# A helical minibinder on the strands of a VOC domain protein

The binder covers a patch of β-strands on its target, a VOC domain-containing protein, along with the neighbouring loops and a little of one helix. Aromatic and aliphatic side chains lie there among polar groups and accessible backbone. Every structure and binding outcome here is computed, and none is measured.

Target sequence: MKLNAIHHVAIIVSDYHLSKDFYVNKLGFEIIRENYRPDKHDYKLDLSCGRIELEIFGKVTSDPNYQAPPKRVSEPEFKSEACGLRHLAFRVTNIESYVDDLKSLGIPVEPIRHDDYTGEKMTFFFDPDGLPLELHE

Starting binder, 70 residues: TYAERLAEQRARLSPEARADLDRRAEELKGIPDEEARALRLHEFAEELAKKYPGVSADVIQQQLLAQVDN

Computed backbone of the complex, before any changes:
Amino acid sequence: MKLNAIHHVAIIVSDYHLSKDFYVNKLGFEIIRENYRPDKHDYKLDLSCGRIELEIFGKVTSDPNYQAPPKRVSEPEFKSEACGLRHLAFRVTNIESYVDDLKSLGIPVEPIRHDDYTGEKMTFFFDPDGLPLELHE
Amino acid sequence: TYAERLAEQRARLSPEARADLDRRAEELKGIPDEEARALRLHEFAEELAKKYPGVSADVIQQQLLAQVDN
Repeated sequence: MKLNAIHHVAIIVSDYHLSKDFYVNKLGFEIIRENYRPDKHDYKLDLSCGRIELEIFGKVTSDPNYQAPPKRVSEPEFKSEACGLRHLAFRVTNIESYVDDLKSLGIPVEPIRHDDYTGEKMTFFFDPDGLPLELHE
Repeated sequence: TYAERLAEQRARLSPEARADLDRRAEELKGIPDEEARALRLHEFAEELAKKYPGVSADVIQQQLLAQVDN
């Protein structure tokens, strides 16, 4: 069996409106579609990302006891890393320009470093839930 | 852009459908609880799609979300 390509990546967010603002207004992702799903009690936001989609799911509930899923802990020295997707990496050209844009938006970004295997420039920043987002040349 | 696609979709609605959609959008803004508002919005999208031919409930839902989303 040989899979052809990744069709989309889906993430769960704790605060839908905060994350929509982050990905759409700050990072500039273009919306493909946006829907409320009554049987799931959530919004589903589909964003364009090159040839694939990034799907964002955020629950909206009136339940006063509801707790959003836990945020990501970005401390790699802890033994708390769960199995599964570790981060999302985005291909960029001229990574310094993206780092400058992130700083101007007040988004903390790690220092640029080089990939240990390819030598290409890379860095990390984080979404509102602590999901690591990588820029990689 | 998404804004351009929303505008094009709106322009294809009949004047009656646009007026009805706008009335329902204003009613939704009066619902303070977001979950109740989102559920009602979905119900309105289904109702409008049945009432006015040639437009899917998904398109109407996106129109309503864009008007109600602050």

Helices 1 and 4 of the binder meet the target's I31 to Y36 stretch, while helix 3 reaches target H17, Y36, P38, H41, Y43 and the V60 to S62 loop. Each trial mutates the working design, meaning the best binder so far.

## Helices 3 and 4 against the strands and loop

Trial 1 is D58E, in helix 4, where the aspartate only grazes target N35. Were the binder to take on this mutation, the predicted result would be better binding. The longer glutamate brushes target R33 as well as N35, and binder Q61 stops packing on N35. Such faint contacts don't explain the gain. D58E joins the working design.

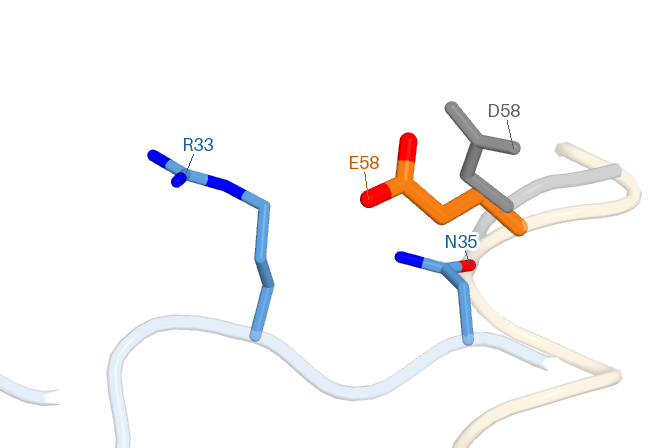
D58E beside target R33 and N35, with the old side chain in gray, the new one in orange and target residues in blue. Only one of the repeated predictions is pictured each time, with dashes for its possible hydrogen bonds; the discussion ignores those that don't recur across predictions.

Trial 2 pairs A38D with L39P in helix 3. The alanine rests on target Y36 and Y43, and the leucine skims target Y36 and P38. For this variant, predicted binding deteriorates sharply, and no reliable pose emerges. A carboxylate against aromatic rings and a proline inside a helix are both plausible causes.

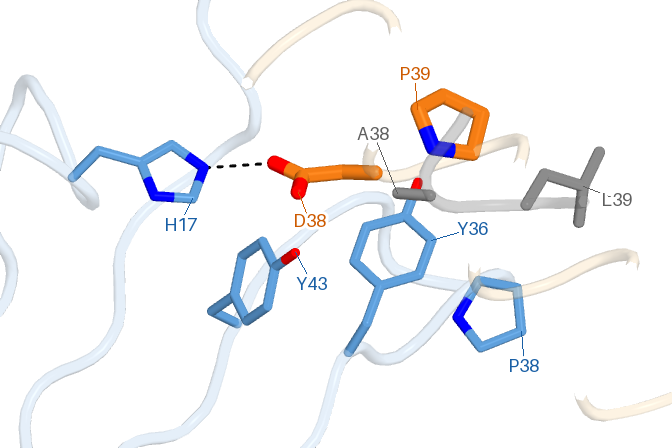
A38D and L39P with target H17, Y36, P38 and Y43.

Trial 3 combines D33Y and A36T. Binder D33, in the loop before helix 3, hydrogen-bonds to target S62, while A36 has no lasting contact. Incorporating both is expected to reduce affinity greatly. The binder's placement becomes uncertain, perhaps because the serine loses its partner or because β-branched threonine unsettles the helix.

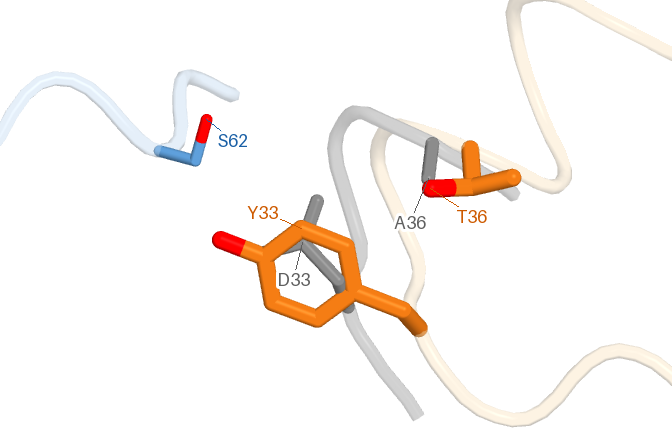
D33Y and A36T with target S62.

Trial 4 makes E35N and L65Y. Binder E35 hydrogen-bonds to target H41 and to the side chain and backbone of S62, and lies against V60 and T61. Binder L65 rests on target E34 and N35. The computed outcome is a much less stable complex, with no dependable pose. Shorter, neutral asparagine may fail to span the glutamate's partners, though the bulky tyrosine could also be responsible.

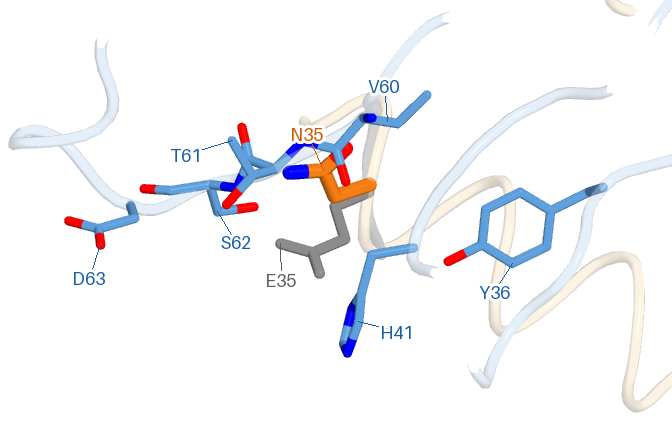
E35N, overlaid on the working design's pose, with target Y36, H41 and V60 to D63.

## Helix 1 and the face of helix 3

Trial 5 brings Y2Q and Q62F. Binder Y2, in helix 1, leans on target I31, and Q62, in helix 4, on target R33. The modelled interface is likely far worse than the working design's. Both new residues touch target I31, the glutamine also bonding to its backbone. Contacts shift elsewhere, and binder E34 loses its hydrogen bond to target Y43, so the pair may nudge the binder out of its seat.

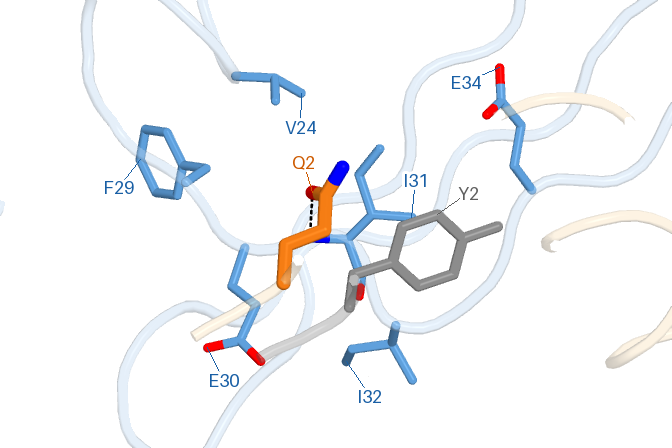
Y2Q with target F29 to I32 and E34.

Trial 6 tries E35K and L39R, replacing the glutamate that bonds to target H41 and S62 and the leucine that skims target Y36 and P38. With these mutations, the predicted result would be a large loss of binding. The lysine merely lies against target H41, and the arginine hardly reaches Y36. Lysine's amine cannot accept hydrogen bonds as a carboxylate does, which likely contributes.

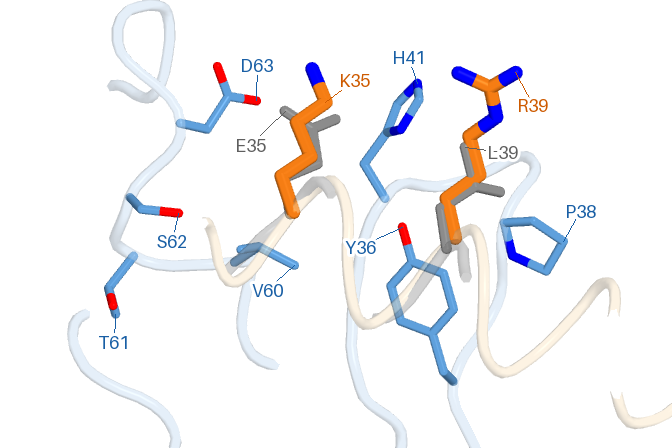
E35K and L39R with target Y36, P38, H41 and V60 to D63.

Trial 7 joins A38R to Q61D. The alanine sits on target Y36 and Y43, while the glutamine hydrogen-bonds to target N35 and the Y36 backbone and packs on Y36. For this variant, modelled binding probably falls a long way. The arginine keeps only Y36, the aspartate makes no stable contact, and binder E35 loses part of its hold on the loop. Aspartate looks too short, and arginine may be too long and polar for the aromatic patch.

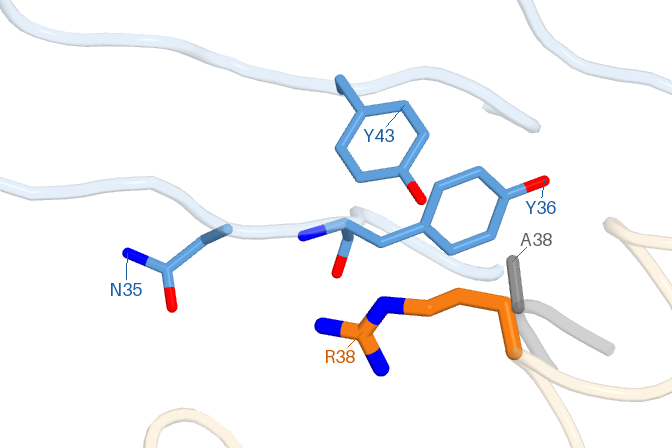
A38R with target N35, Y36 and Y43.

Trial 8 tests Y2W and H42I, whose original side chains touch target I31 and P38 respectively. Incorporating them is predicted to reduce affinity. Tryptophan spreads across target I31 to R33, and isoleucine covers Y36 and P38, but binder Q61 loses its hydrogen bond to target N35 and E35 loses one to S62. The extra nonpolar contact may come at the expense of polar fit.

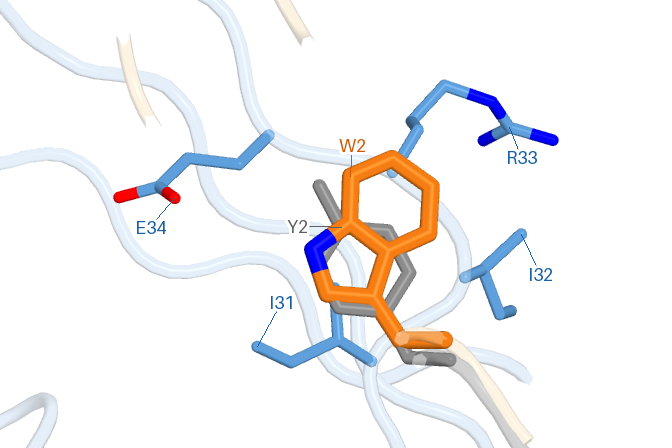
Y2W with target I31 to E34.

Trial 9 introduces Y2I and E35T, removing the ring on target I31 and the carboxylate between target H41 and S62. The computed outcome is a strongly destabilized complex whose arrangement is unresolved. Threonine probably lacks the reach, and both newcomers are β-branched, which helices tend to disfavor. Every replacement of binder E35 so far fares badly, though always alongside another mutation.

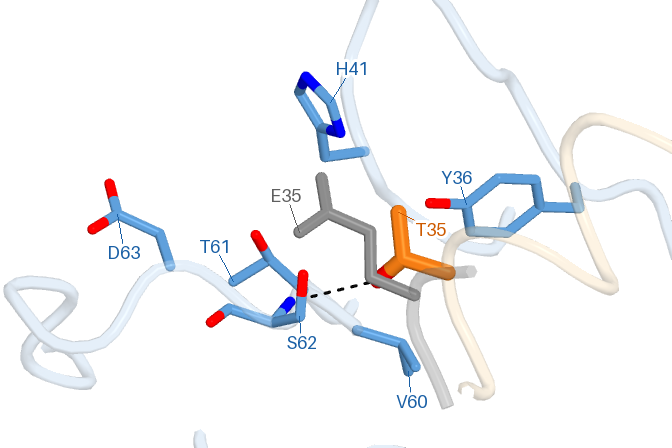
E35T with target Y36, H41 and V60 to D63.

## Around the target's two tyrosines

Trial 10 makes H42S and D69N. The histidine touches target P38. The aspartate, at the end of helix 4, hydrogen-bonds to target H17 and forms a salt bridge with K20, but also sits near the negative target E34. The predicted interface is likely better than the working design's. Serine keeps the P38 contact, asparagine bonds to target Y43, and binder Y2 gains a hydrogen bond to the target E34 backbone. Relieving charge repulsion may outweigh the lost salt bridge, though the smaller serine could also help. Both mutations are kept.

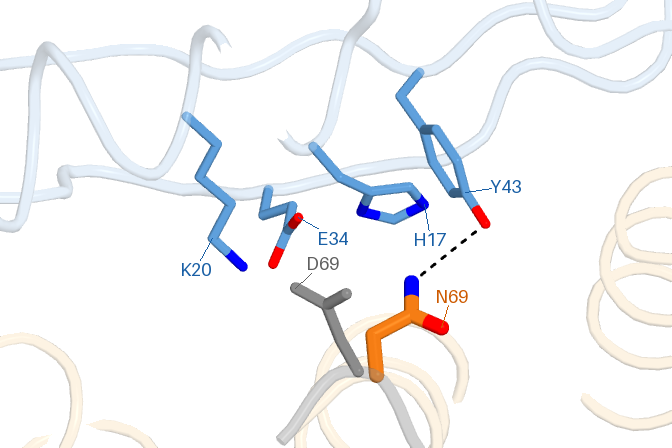
D69N with target H17, K20, E34 and Y43.

Trial 11 pairs A38L with K50E. The alanine now touches only target Y36, and the lysine, further along helix 3, has no regular partner. Were the binder to adopt both, predicted binding would improve. Leucine contacts target Y36, Y43 and V60, plausibly filling a hydrophobic space that alanine leaves open. The glutamate stays off the interface, but its charge could matter, so the credit is unresolved. Both carry forward.

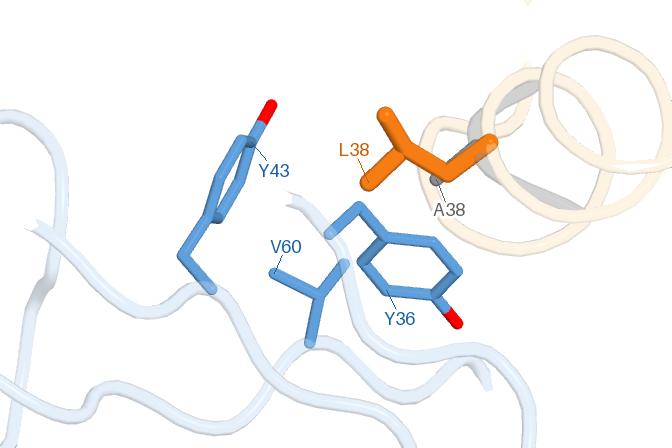
A38L with target Y36, Y43 and V60.

Trial 12 combines R5Y and E34I. Binder R5 hydrogen-bonds to the backbone of target I31 and I32. Binder E34 bonds to target H17 and Y43 and packs against H17 and V60. For this variant, computed binding deteriorates severely, and no trustworthy pose remains. Removing polar anchors from two helices at once is a likely reason.

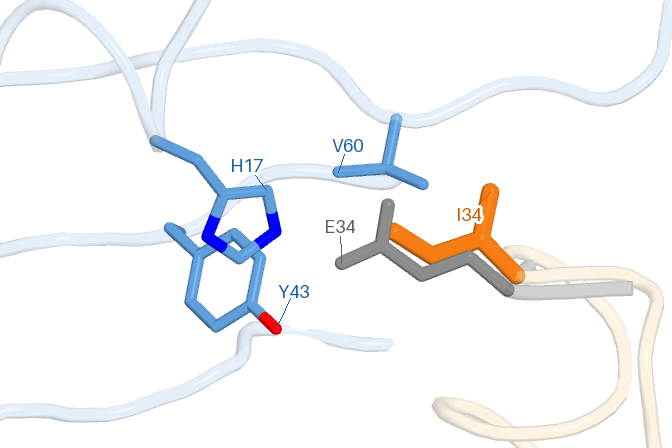
E34I, overlaid on the working design's pose, with target H17, Y43 and V60.

## The binder's N-terminus and the contact with target P38

Trial 13 is T1S, at a terminal residue with no persistent target contact. Incorporating it is expected to leave affinity about the same. Serine also stays clear of the target, so the missing methyl group seems to matter little. The working design keeps threonine.

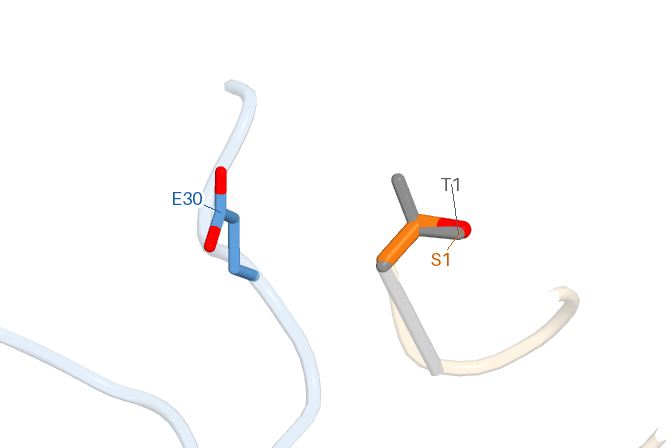
T1S with target E30.

Trial 14 makes Y2F and S42L. The tyrosine now lies along target I31 to E34 and bonds to the E34 backbone, while the serine touches target P38. The predicted outcome is a much less stable complex. Phenylalanine, lacking the hydroxyl, loses that bond and reaches only I31 and I32. Leucine still touches P38, but binder Q61 lets go of target Y36. Either the missing hydroxyl or the added bulk could be responsible.

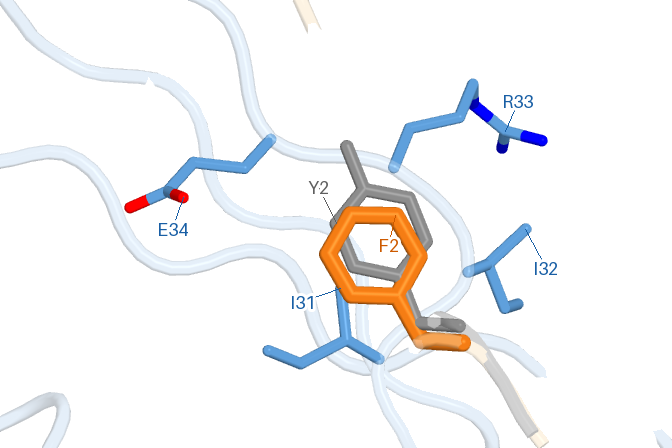
Y2F with target I31 to E34.

Trial 15 tries L38F and S42I, replacing the leucine on target Y36, Y43 and V60 and the serine on target P38. The modelled interface is likely far poorer than the working design's. The binder adopts a different pose, with phenylalanine on target E110 and P111 and isoleucine making no consistent contact. Two larger side chains on one helix face may not fit the original site.

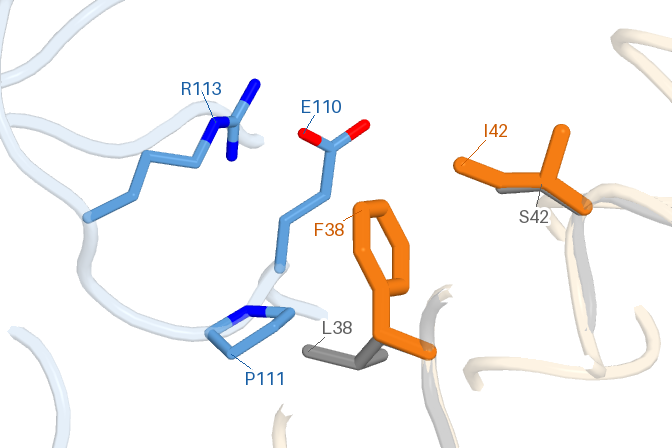
L38F and S42I, with the earlier binder overlaid on the variant's pose, beside target E110, P111 and R113.

## Helix 4 and its neighbours on helix 3

Trial 16 is L65I, where leucine lies on target E34 and N35. Were the binder to take it on, predicted binding would be essentially unchanged. Isoleucine keeps both contacts and adds target Y43, while binder E35 loses a hydrogen bond to target S62. The site appears to accept either similarly sized side chain. Leucine stays.

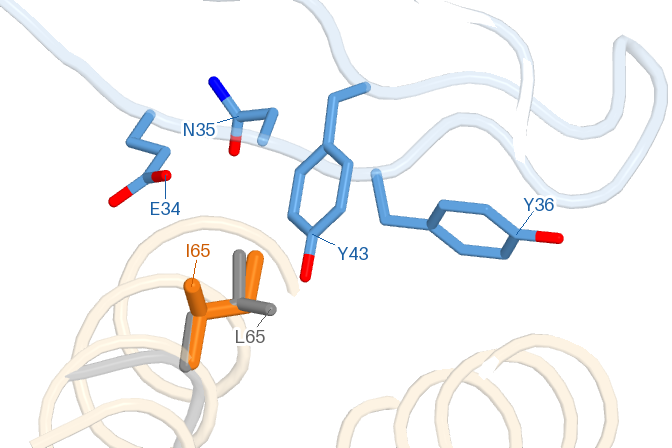
L65I with target E34, N35, Y36 and Y43.

Trial 17 pairs E34I with L65Y. The binder's glutamate bonds to target H17 and Y43, and its leucine rests on target E34 and N35. For this variant, computed binding drops steeply, and the pose cannot be pinned down. Isoleucine cannot make those hydrogen bonds, and tyrosine may crowd the strand. Each also appears in an earlier pair with a large predicted loss, but neither is tested alone.

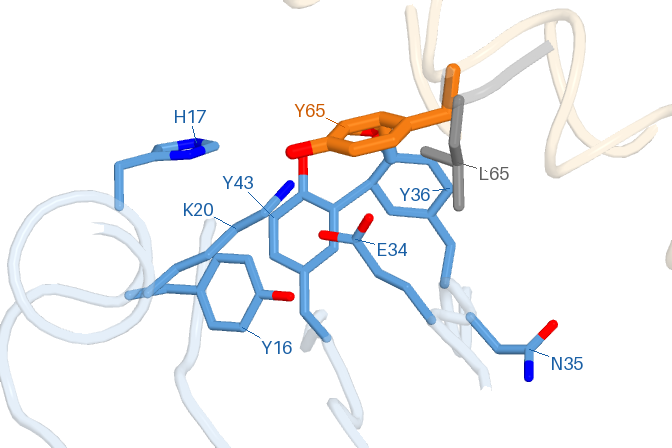
L65Y with target H17, K20, E34 to Y36 and Y43.

Trial 18 combines L38F and Q61N. The leucine covers target Y36, Y43 and V60, and the glutamine bonds to target N35 and the Y36 backbone. Incorporating both is predicted to cut affinity substantially. Phenylalanine meets the two tyrosines but misses V60, and asparagine only brushes N35 and Y36. As with aspartate, a shorter residue 61 seems unable to reach, and the rigid ring may fit less well than leucine.

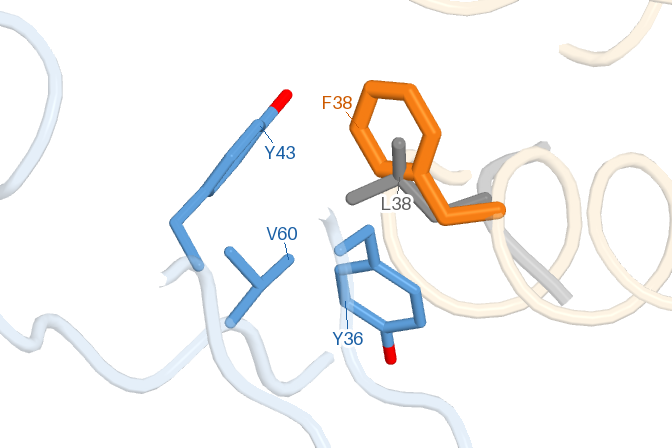
L38F with target Y36, Y43 and V60.

## What this target wants from a binder

The best design comes from trial 11 and carries A38L, H42S, K50E, D58E and D69N. It is predicted to bind far better than the starting binder, with a confidently modelled interface.

Final sequence: TYAERLAEQRARLSPEARADLDRRAEELKGIPDEEARLLRLSEFAEELAEKYPGVSAEVIQQQLLAQVNN

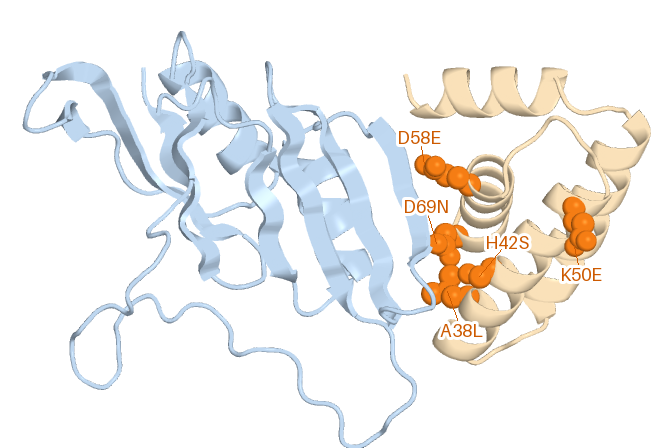
The final complex, with the target in pale blue, the binder in pale orange and the mutated side chains as orange spheres.

The predictions favor a modest hydrophobic contact surrounded by well-placed hydrogen bonds, although paired mutations leave most individual preferences tentative. At binder position 38, they favor leucine on target Y36, Y43 and V60, with a small serine at 42 beside target P38. Position 65 accepts leucine or isoleucine.

Around that centre, they favor glutamate at binder 34 for target H17 and Y43, glutamate at 35 for target H41 and S62, and aspartate at 33 for S62. Binder Y2 and R5 hold the target strand's backbone, and Q61 has the length to reach target N35 and Y36. Near target E34, neutral asparagine appears to suit binder position 69.

The predictions weigh against charged or aromatic residues at binder 38, bulky hydrophobics at 42, tyrosine at 65, proline in helix 3, and shortening or replacing the polar anchors. Added packing does little for predicted binding when those hydrogen bonds are lost along the way.